Researcher: This site asks a binder to satisfy exposed backbone along several strands while covering greasy side chains and accommodating a polar rim. The target is a polysaccharide deacetylase family protein from an unclassified Enterococcus, possibly just one domain of it.

The target sequence is: MQQGYGINFIDFKKYSVAGTFFIWGEKIKGQELLIAKMDQAEHEIGNHSFTHPDFKQLTEKDIQREIDETDKAIQQATGKQKIWFSPPFGHLLENQRKNIDKKITLWTLDSQDWKEETTMEEIYRNVTKHWQHGDVILLHCNERTAQALPDIIKAMQKEGIEGCTMSTLKK

The starting 65-residue minibinder is: QPLKEAPPPPREPAEPITPDGRRRDGSPRLIGIVINVDYTPFSGNPEANAERMMAALAEARRRAR

In silico complex, binder last:
Amino acid sequence: MQQGYGINFIDFKKYSVAGTFFIWGEKIKGQELLIAKMDQAEHEIGNHSFTHPDFKQLTEKDIQREIDETDKAIQQATGKQKIWFSPPFGHLLENQRKNIDKKITLWTLDSQDWKEETTMEEIYRNVTKHWQHGDVILLHCNERTAQALPDIIKAMQKEGIEGCTMSTLKK
Amino acid sequence: QPLKEAPPPPREPAEPITPDGRRRDGSPRLIGIVINVDYTPFSGNPEANAERMMAALAEARRRAR
Repeated sequence: MQQGYGINFIDFKKYSVAGTFFIWGEKIKGQELLIAKMDQAEHEIGNHSFTHPDFKQLTEKDIQREIDETDKAIQQATGKQKIWFSPPFGHLLENQRKNIDKKITLWTLDSQDWKEETTMEEIYRNVTKHWQHGDVILLHCNERTAQALPDIIKAMQKEGIEGCTMSTLKK
Repeated sequence: QPLKEAPPPPREPAEPITPDGRRRDGSPRLIGIVINVDYTPFSGNPEANAERMMAALAEARRRAR
């Protein structure tokens, strides 16, 4: 039906698709070209600590060093000052959280692609089956996930969903 | 033993959507895409896989244009 006036105007707009790539600070040296490609493609670069330790095992001083050294490396590589932080494994104690002056990313939908046995079909279902506005899907850079991603994005586009960076989601 | 990802907190209830899949205010639904570039024994070549994932995103943009 032609609610079509507002819908036709909106249907003229193209859906953007972008993601937030969380990287280890110690891996940035030697990967500057990859980071530049991500940034030029309007993806967001996030801070995944320097060495990817379990933060529950760290002192406040070590936590601050892990975050600050990675931020510095990302800022040098991209010029961006607003950098999301995601703790390794999602592990962060409440008392640690309150001493971190950063926007922190967690997820709401776990693809489970970090398990070797999870198939690309299962990755797809884990993130698409019950997704809703405001969800954050967690993916990792492995072969099965790279194989599943085109179909996940096609499903987003078919349903009128914009896959977006954390900064876009939390505007 | 490898550490497991922490479970996410419970989600808020879904908001209503229009028949065309938009939010009530007419804006598109948003889903954040988070991609961890992790170096674990099972991740293979994370940089090459990130390149493949970026290629998939670029192709999707071309189809949407």

Modeller: Every structure and outcome here is computed, and no binding has been measured. The binder lays an extended loop across the target, threads a strand between target strands and finishes with a helix. Each candidate is compared with the template, the best design so far.

Researcher: What does G32A do in the binder's strand?

Modeller: It comes out level in the prediction. Alanine keeps the backbone hydrogen bonds to target D135 and I137, and its methyl reaches target V136, M166 and L169. There seems to be room for it but little reward, so the template stays.

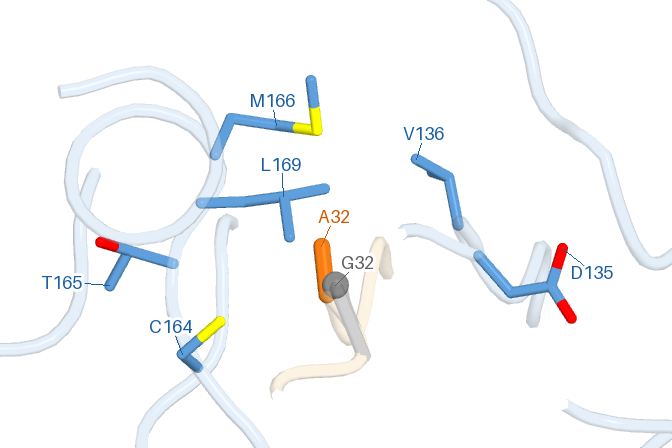
G32A near target V136, M166 and L169, with the old side chain gray, the new one orange and target residues blue. Each close-up shows one of several predicted models, with close polar atoms joined by dashes; a bond that most other predictions lack is treated as absent in the text.

Researcher: And D38S/A56L/L57I?

Modeller: The score is essentially unchanged. Serine in the loop gives up aspartate's hydrogen bond to target W24. On the helix, L56 trades target L149 for A146, while I57 trades target I153 for L149. The hydrophobic contacts are mostly reshuffled, and nothing carries forward.

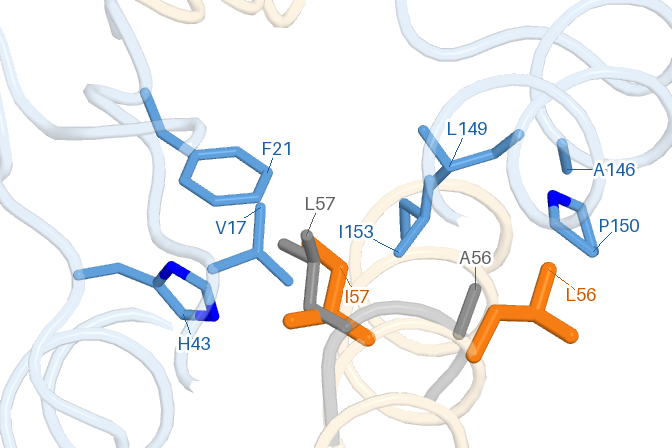
A56L and L57I beside target V17, H43, A146, L149, P150 and I153.

Researcher: How does G32A/V37I/N49I fare?

Modeller: It ties with the template in the prediction. A32 again fills space by target V136, I37 keeps valine's partners, and I49 on the helix retains target C141 and N142 but leaves E143. The extra hydrocarbon brings no evident benefit and is not kept.

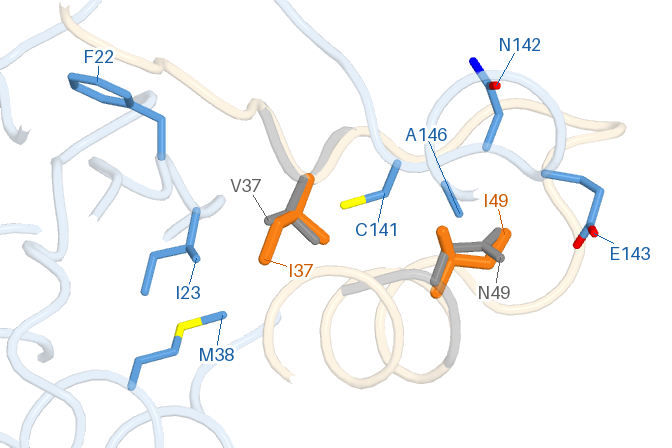
V37I and N49I near target I23, C141, N142 and E143.

Researcher: What about V37I alone?

Modeller: No change in binding is predicted. Just past the binder's strand, either side chain rests against target F21, I23 and C141, with the backbone bonded to target F22. Valine apparently covers this patch adequately, and it stays.

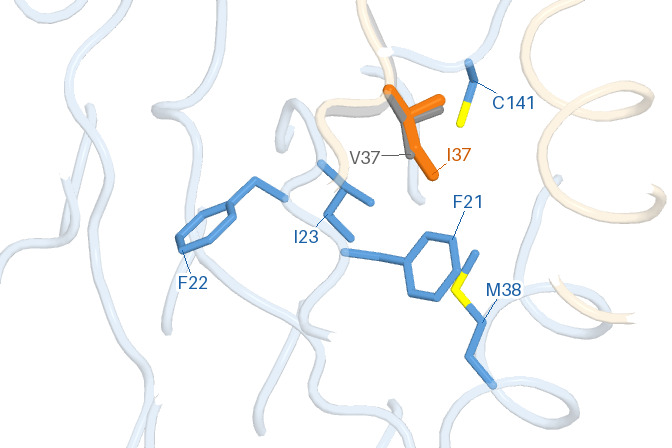
V37I among target F21, F22, I23 and C141.

Researcher: And N49T, in the helix?

Modeller: By the score, it makes no real difference. Threonine, like isoleucine, touches target C141 and N142 but loses E143, suggesting that this last contact matters little. The template keeps asparagine.

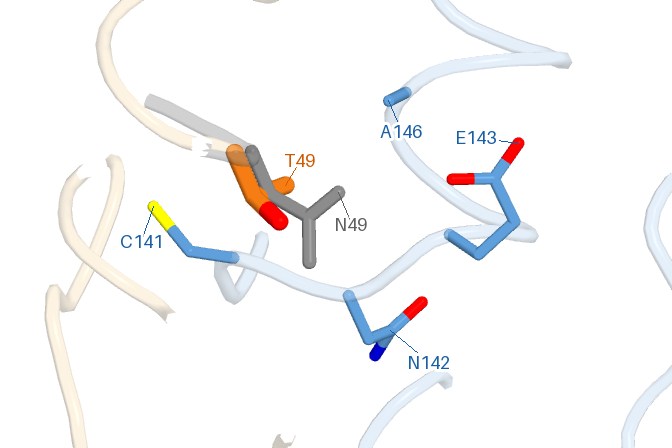
N49T beside target C141, N142 and E143.

Researcher: What happens with P9L, in the extended loop?

Modeller: It is predicted to strengthen binding and becomes the template. Proline only grazes target W107, whereas leucine lies against target L106 and forms a backbone hydrogen bond with W107. Proline has no amide hydrogen to donate, so the gain plausibly combines a freed backbone with better hydrophobic cover.

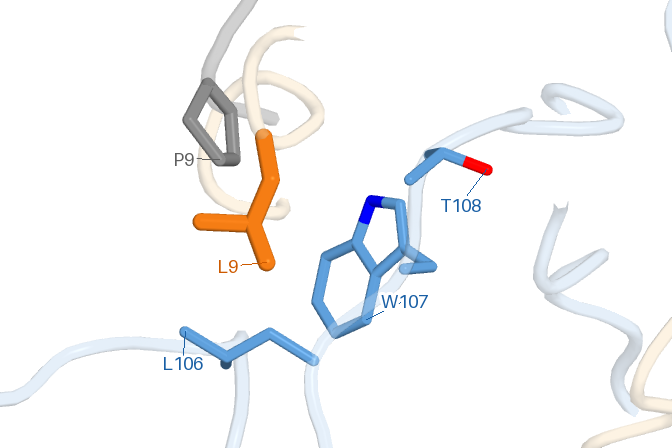
P9L alongside target L106, W107 and T108.

Researcher: How about L3F/G32A/L57F?

Modeller: This candidate comes out ahead in the prediction, and all three substitutions enter the template. F3 loses leucine's contact with target D54 and only brushes F89 and W114. A32 adds its familiar methyl contacts. On the helix, L57 touches target H43 and I153, while F57 also reaches V17, A18, G19, F21 and L149. That ring filling a largely hydrophobic hollow is the likeliest explanation, though its effect is not isolated.

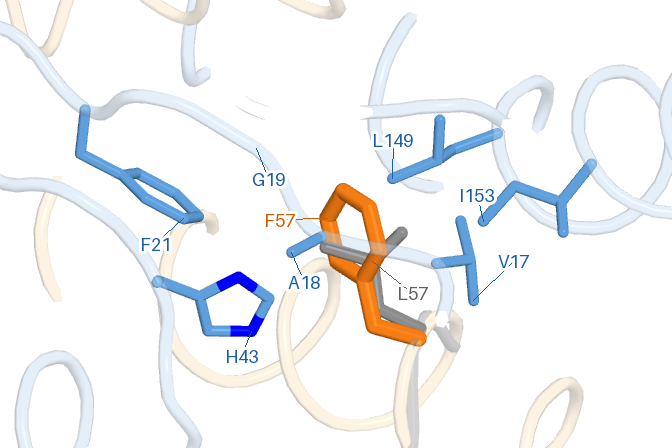
L57F among target V17, A18, G19, F21, H43, L149 and I153.

Researcher: What does L9P do in this setting?

Modeller: It is inferior by the score, so leucine stays. Proline loses the contact with target L106 and the backbone bond to W107, and binder A6 also loses its bond to W107. This supports the idea that position 9 helps fasten the surrounding loop.

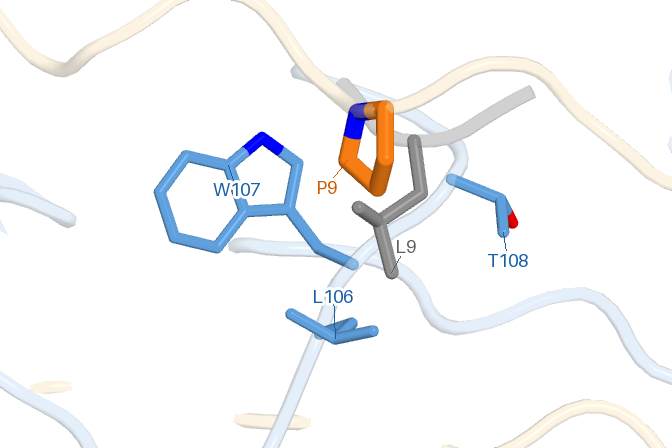
L9P next to target L106, W107 and T108.

Researcher: And R23S, in the loop before the strand?

Modeller: The prediction puts it behind the template. Arginine lies against target H133 and hydrogen-bonds to it, while serine makes no lasting contact. Binder E15 loses H133 too. Arginine's reach probably holds this stretch against the histidine, and it is retained.

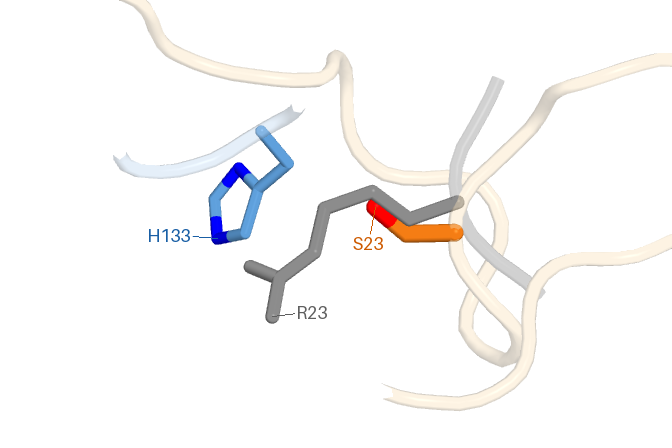
R23S near target H133.

Researcher: What does the strand make of I35F?

Modeller: The two designs are about equal by the score. Phenylalanine keeps target F21 and L139 and adds C141 and L149, but neighbouring binder N36 loses hydrogen bonds to target H48 and C141. The added contact may be offset by that disturbance, so isoleucine remains.

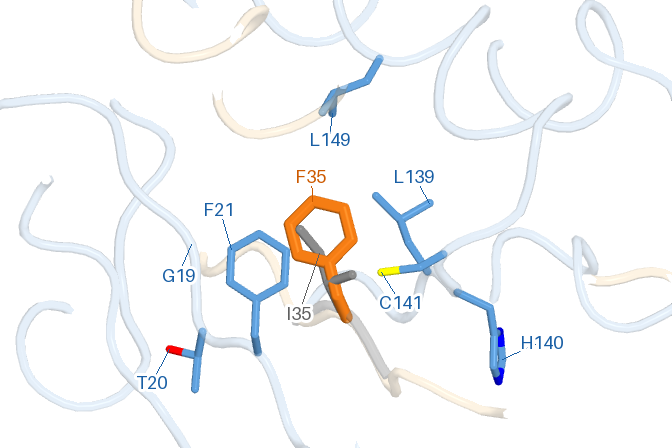
I35F amid target F21, L139, C141 and L149.

Researcher: And R11Y/I35F/V37W?

Modeller: That is predicted to weaken binding greatly, and it is dropped. Binder R11 forms a salt bridge with target D135 and a hydrogen bond to the backbone of H130; tyrosine loses both and merely skims W107. F35 makes the same contacts as before, W37 loses target F21, and binder E5 leaves target F89, W107 and W114. Since I35F alone is neutral, suspicion falls on the lost charge, the bulky tryptophan or the combination.

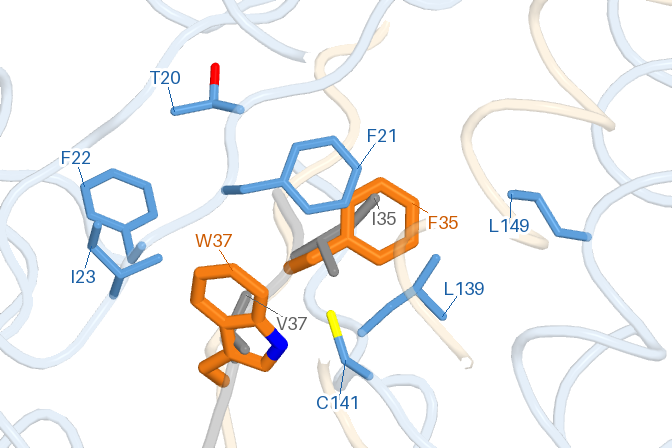
I35F and V37W near target F21, F22, I23, L139 and C141.

Researcher: Where does E5R/D20N/R23A land?

Modeller: Behind in the prediction, leaving the template as it is. R5 preserves most of glutamate's contacts, including the hydrogen bond to target H140, but loses L138. N20 gives up a faint contact with target E159, and A23 lets go of target H133. The resemblance to R23S suggests that losing that arginine contributes, although the other substitutions may too.

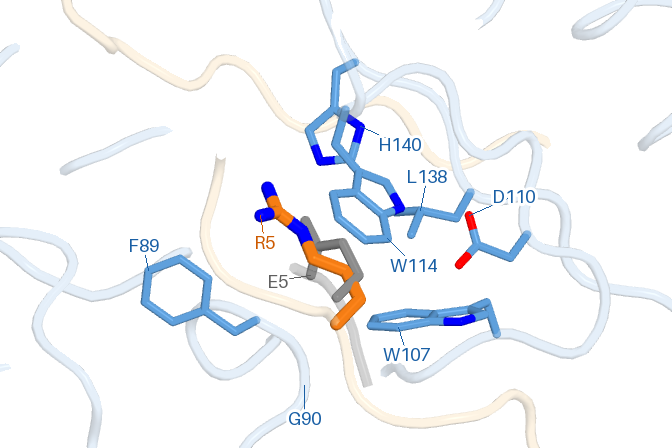
E5R among target F89, W107, W114, L138 and H140.

Researcher: What is the outcome for F3I/R29T/I33G?

Modeller: By the score it is inferior, and it is set aside. I3 settles against target F89. In the strand, T29 loses arginine's hydrogen bonds to the backbone of target E159 and G160. G33 loses isoleucine's contacts with target M156 and G163 and its backbone pairing with C164. Glycine is flexible and covers little, so a loosened strand is plausible, but the causes cannot be separated.

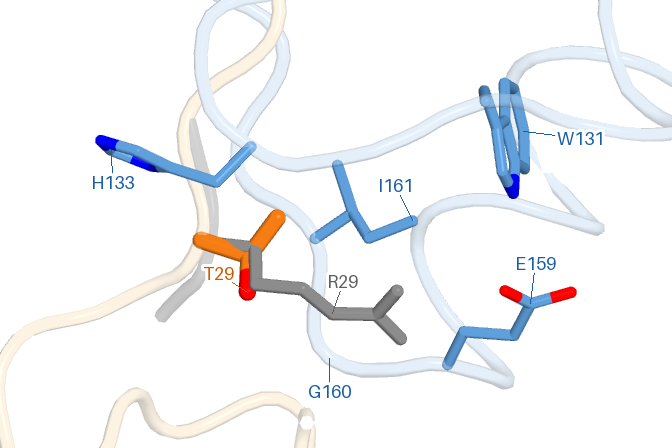
R29T beside target H133, E159, G160 and I161.

Researcher: And I31L, also in the strand?

Modeller: Predicted binding is about the same. Leucine loses target Q132 and M156 but keeps W131, I137 and I161, along with backbone bonds to E162 and C164. Either hydrophobic shape seems to serve, and isoleucine stays.

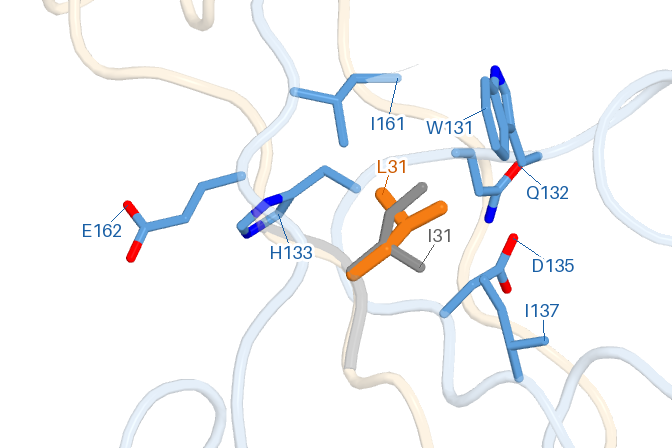
I31L among target W131, Q132, I137 and I161.

Researcher: How does A6I/M54F/R63K compare?

Modeller: It comes out behind in the prediction and is not adopted. Alanine's backbone bonds to target F89 and W107, whereas I6 shifts to target L92, E94 and R97, and binder E5 loses target F89 and W107. On the helix, F54 adds target L34 to methionine's partners, and K63 withdraws from the like-charged target K154. Those helix changes look benign, so the displaced loop is my tentative explanation.

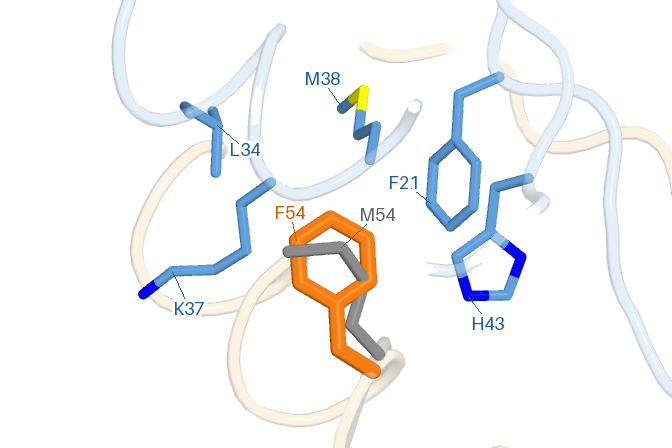
M54F against target F21, L34, K37, M38 and H43.

Researcher: What about P8M/P28M/R29L?

Modeller: It is far inferior by the score, so the template stands. M8 adds target L109 to proline's W107 and T108, M28 moves from target E162 to G160, and L29 loses the hydrogen bonds to target E159 and G160. Binder E5 also loses target F89, W107 and W114. Removing prolines may relax a useful loop shape, but no single substitution can be blamed.

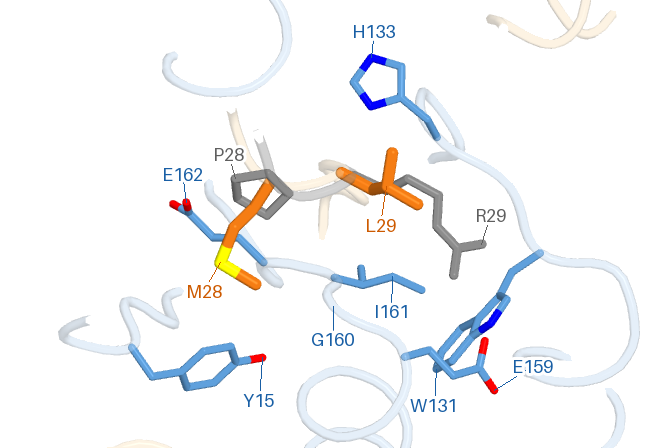
P28M and R29L near target H133, E159, G160, I161 and E162.

Researcher: And E51D, on the helix?

Modeller: The prediction hardly moves. The shorter aspartate loses target L34 but preserves the salt bridge with target K37, so either acid appears adequate. Glutamate stays.

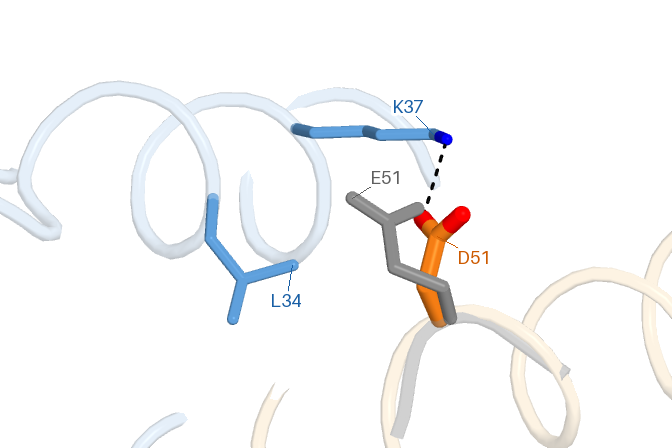
E51D beside target L34 and K37.

Researcher: What comes of R23S/I33L/V37I?

Modeller: It is predicted to weaken binding and is discarded. S23 again loses target H133. L33 keeps the strand pairing and adds target I137, while I37 trades contact with target I23 for a backbone bond to W24. R23S is unfavorable alone and could account for this, which leaves the effect of I33L uncertain.

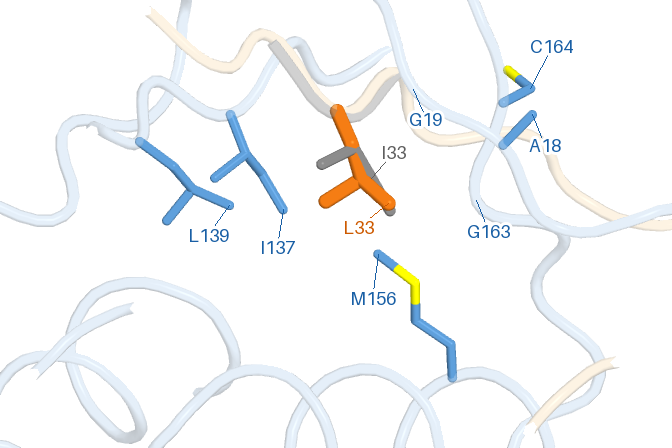
I33L near target I137, M156, G163 and C164.

Researcher: And E5P/A32G/F42Y?

Modeller: It is on a par with the template by the score and does not replace it. P5 loses the hydrogen bond to target H140 yet stays against F89, W107, W114 and L138. G32 sheds the methyl contacts while keeping its backbone bonds, and Y42 touches target E116 as phenylalanine does. Barring compensation, neither that hydrogen bond nor the methyl seems essential.

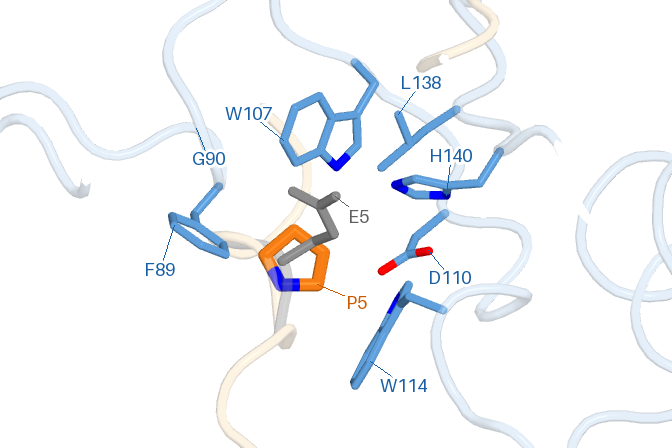
E5P among target F89, W107, W114, L138 and H140.

Researcher: Which design is best overall?

Modeller: The one carrying L3F/P9L/G32A/L57F. It is far superior to the start by the score, and its interface is predicted with confidence.

Its sequence is: QPFKEAPPLPREPAEPITPDGRRRDGSPRLIAIVINVDYTPFSGNPEANAERMMAAFAEARRRAR

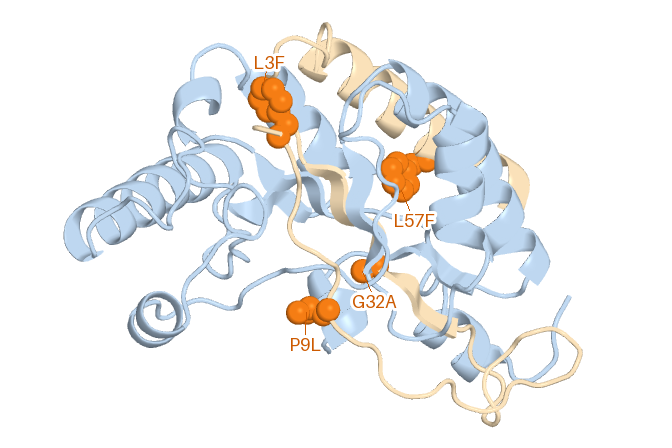
The final complex, with the target pale blue, the binder pale orange and side chains that differ from the start as orange spheres.

Researcher: What does this target want from a binder?

Modeller: The predictions favor a strand, binder positions 29 to 36, that pairs with the target on both sides and offers hydrophobic side chains at 31, 33, 34 and 35. Glycine or alanine serves at 32, and valine or isoleucine at 37. On the helix, they favor an aromatic ring at 57 near target F21, H43 and I153, though that evidence comes from a combined change. Either acid at 51 can meet target K37.

The clearest preferences lie in the binder's loops: leucine at 9, with its backbone bonded to target W107, and arginine at 23, reaching target H133. Arginines at 11, facing target D135, and 29, facing the backbone of target E159, also look worth keeping, with less certainty.

The predictions argue against proline at 9 and short side chains at 23. More tentatively, they disfavor glycine at 33 and changes that pull binder position 5 off target F89, W107 and W114, a loss shared by both of the steepest predicted declines.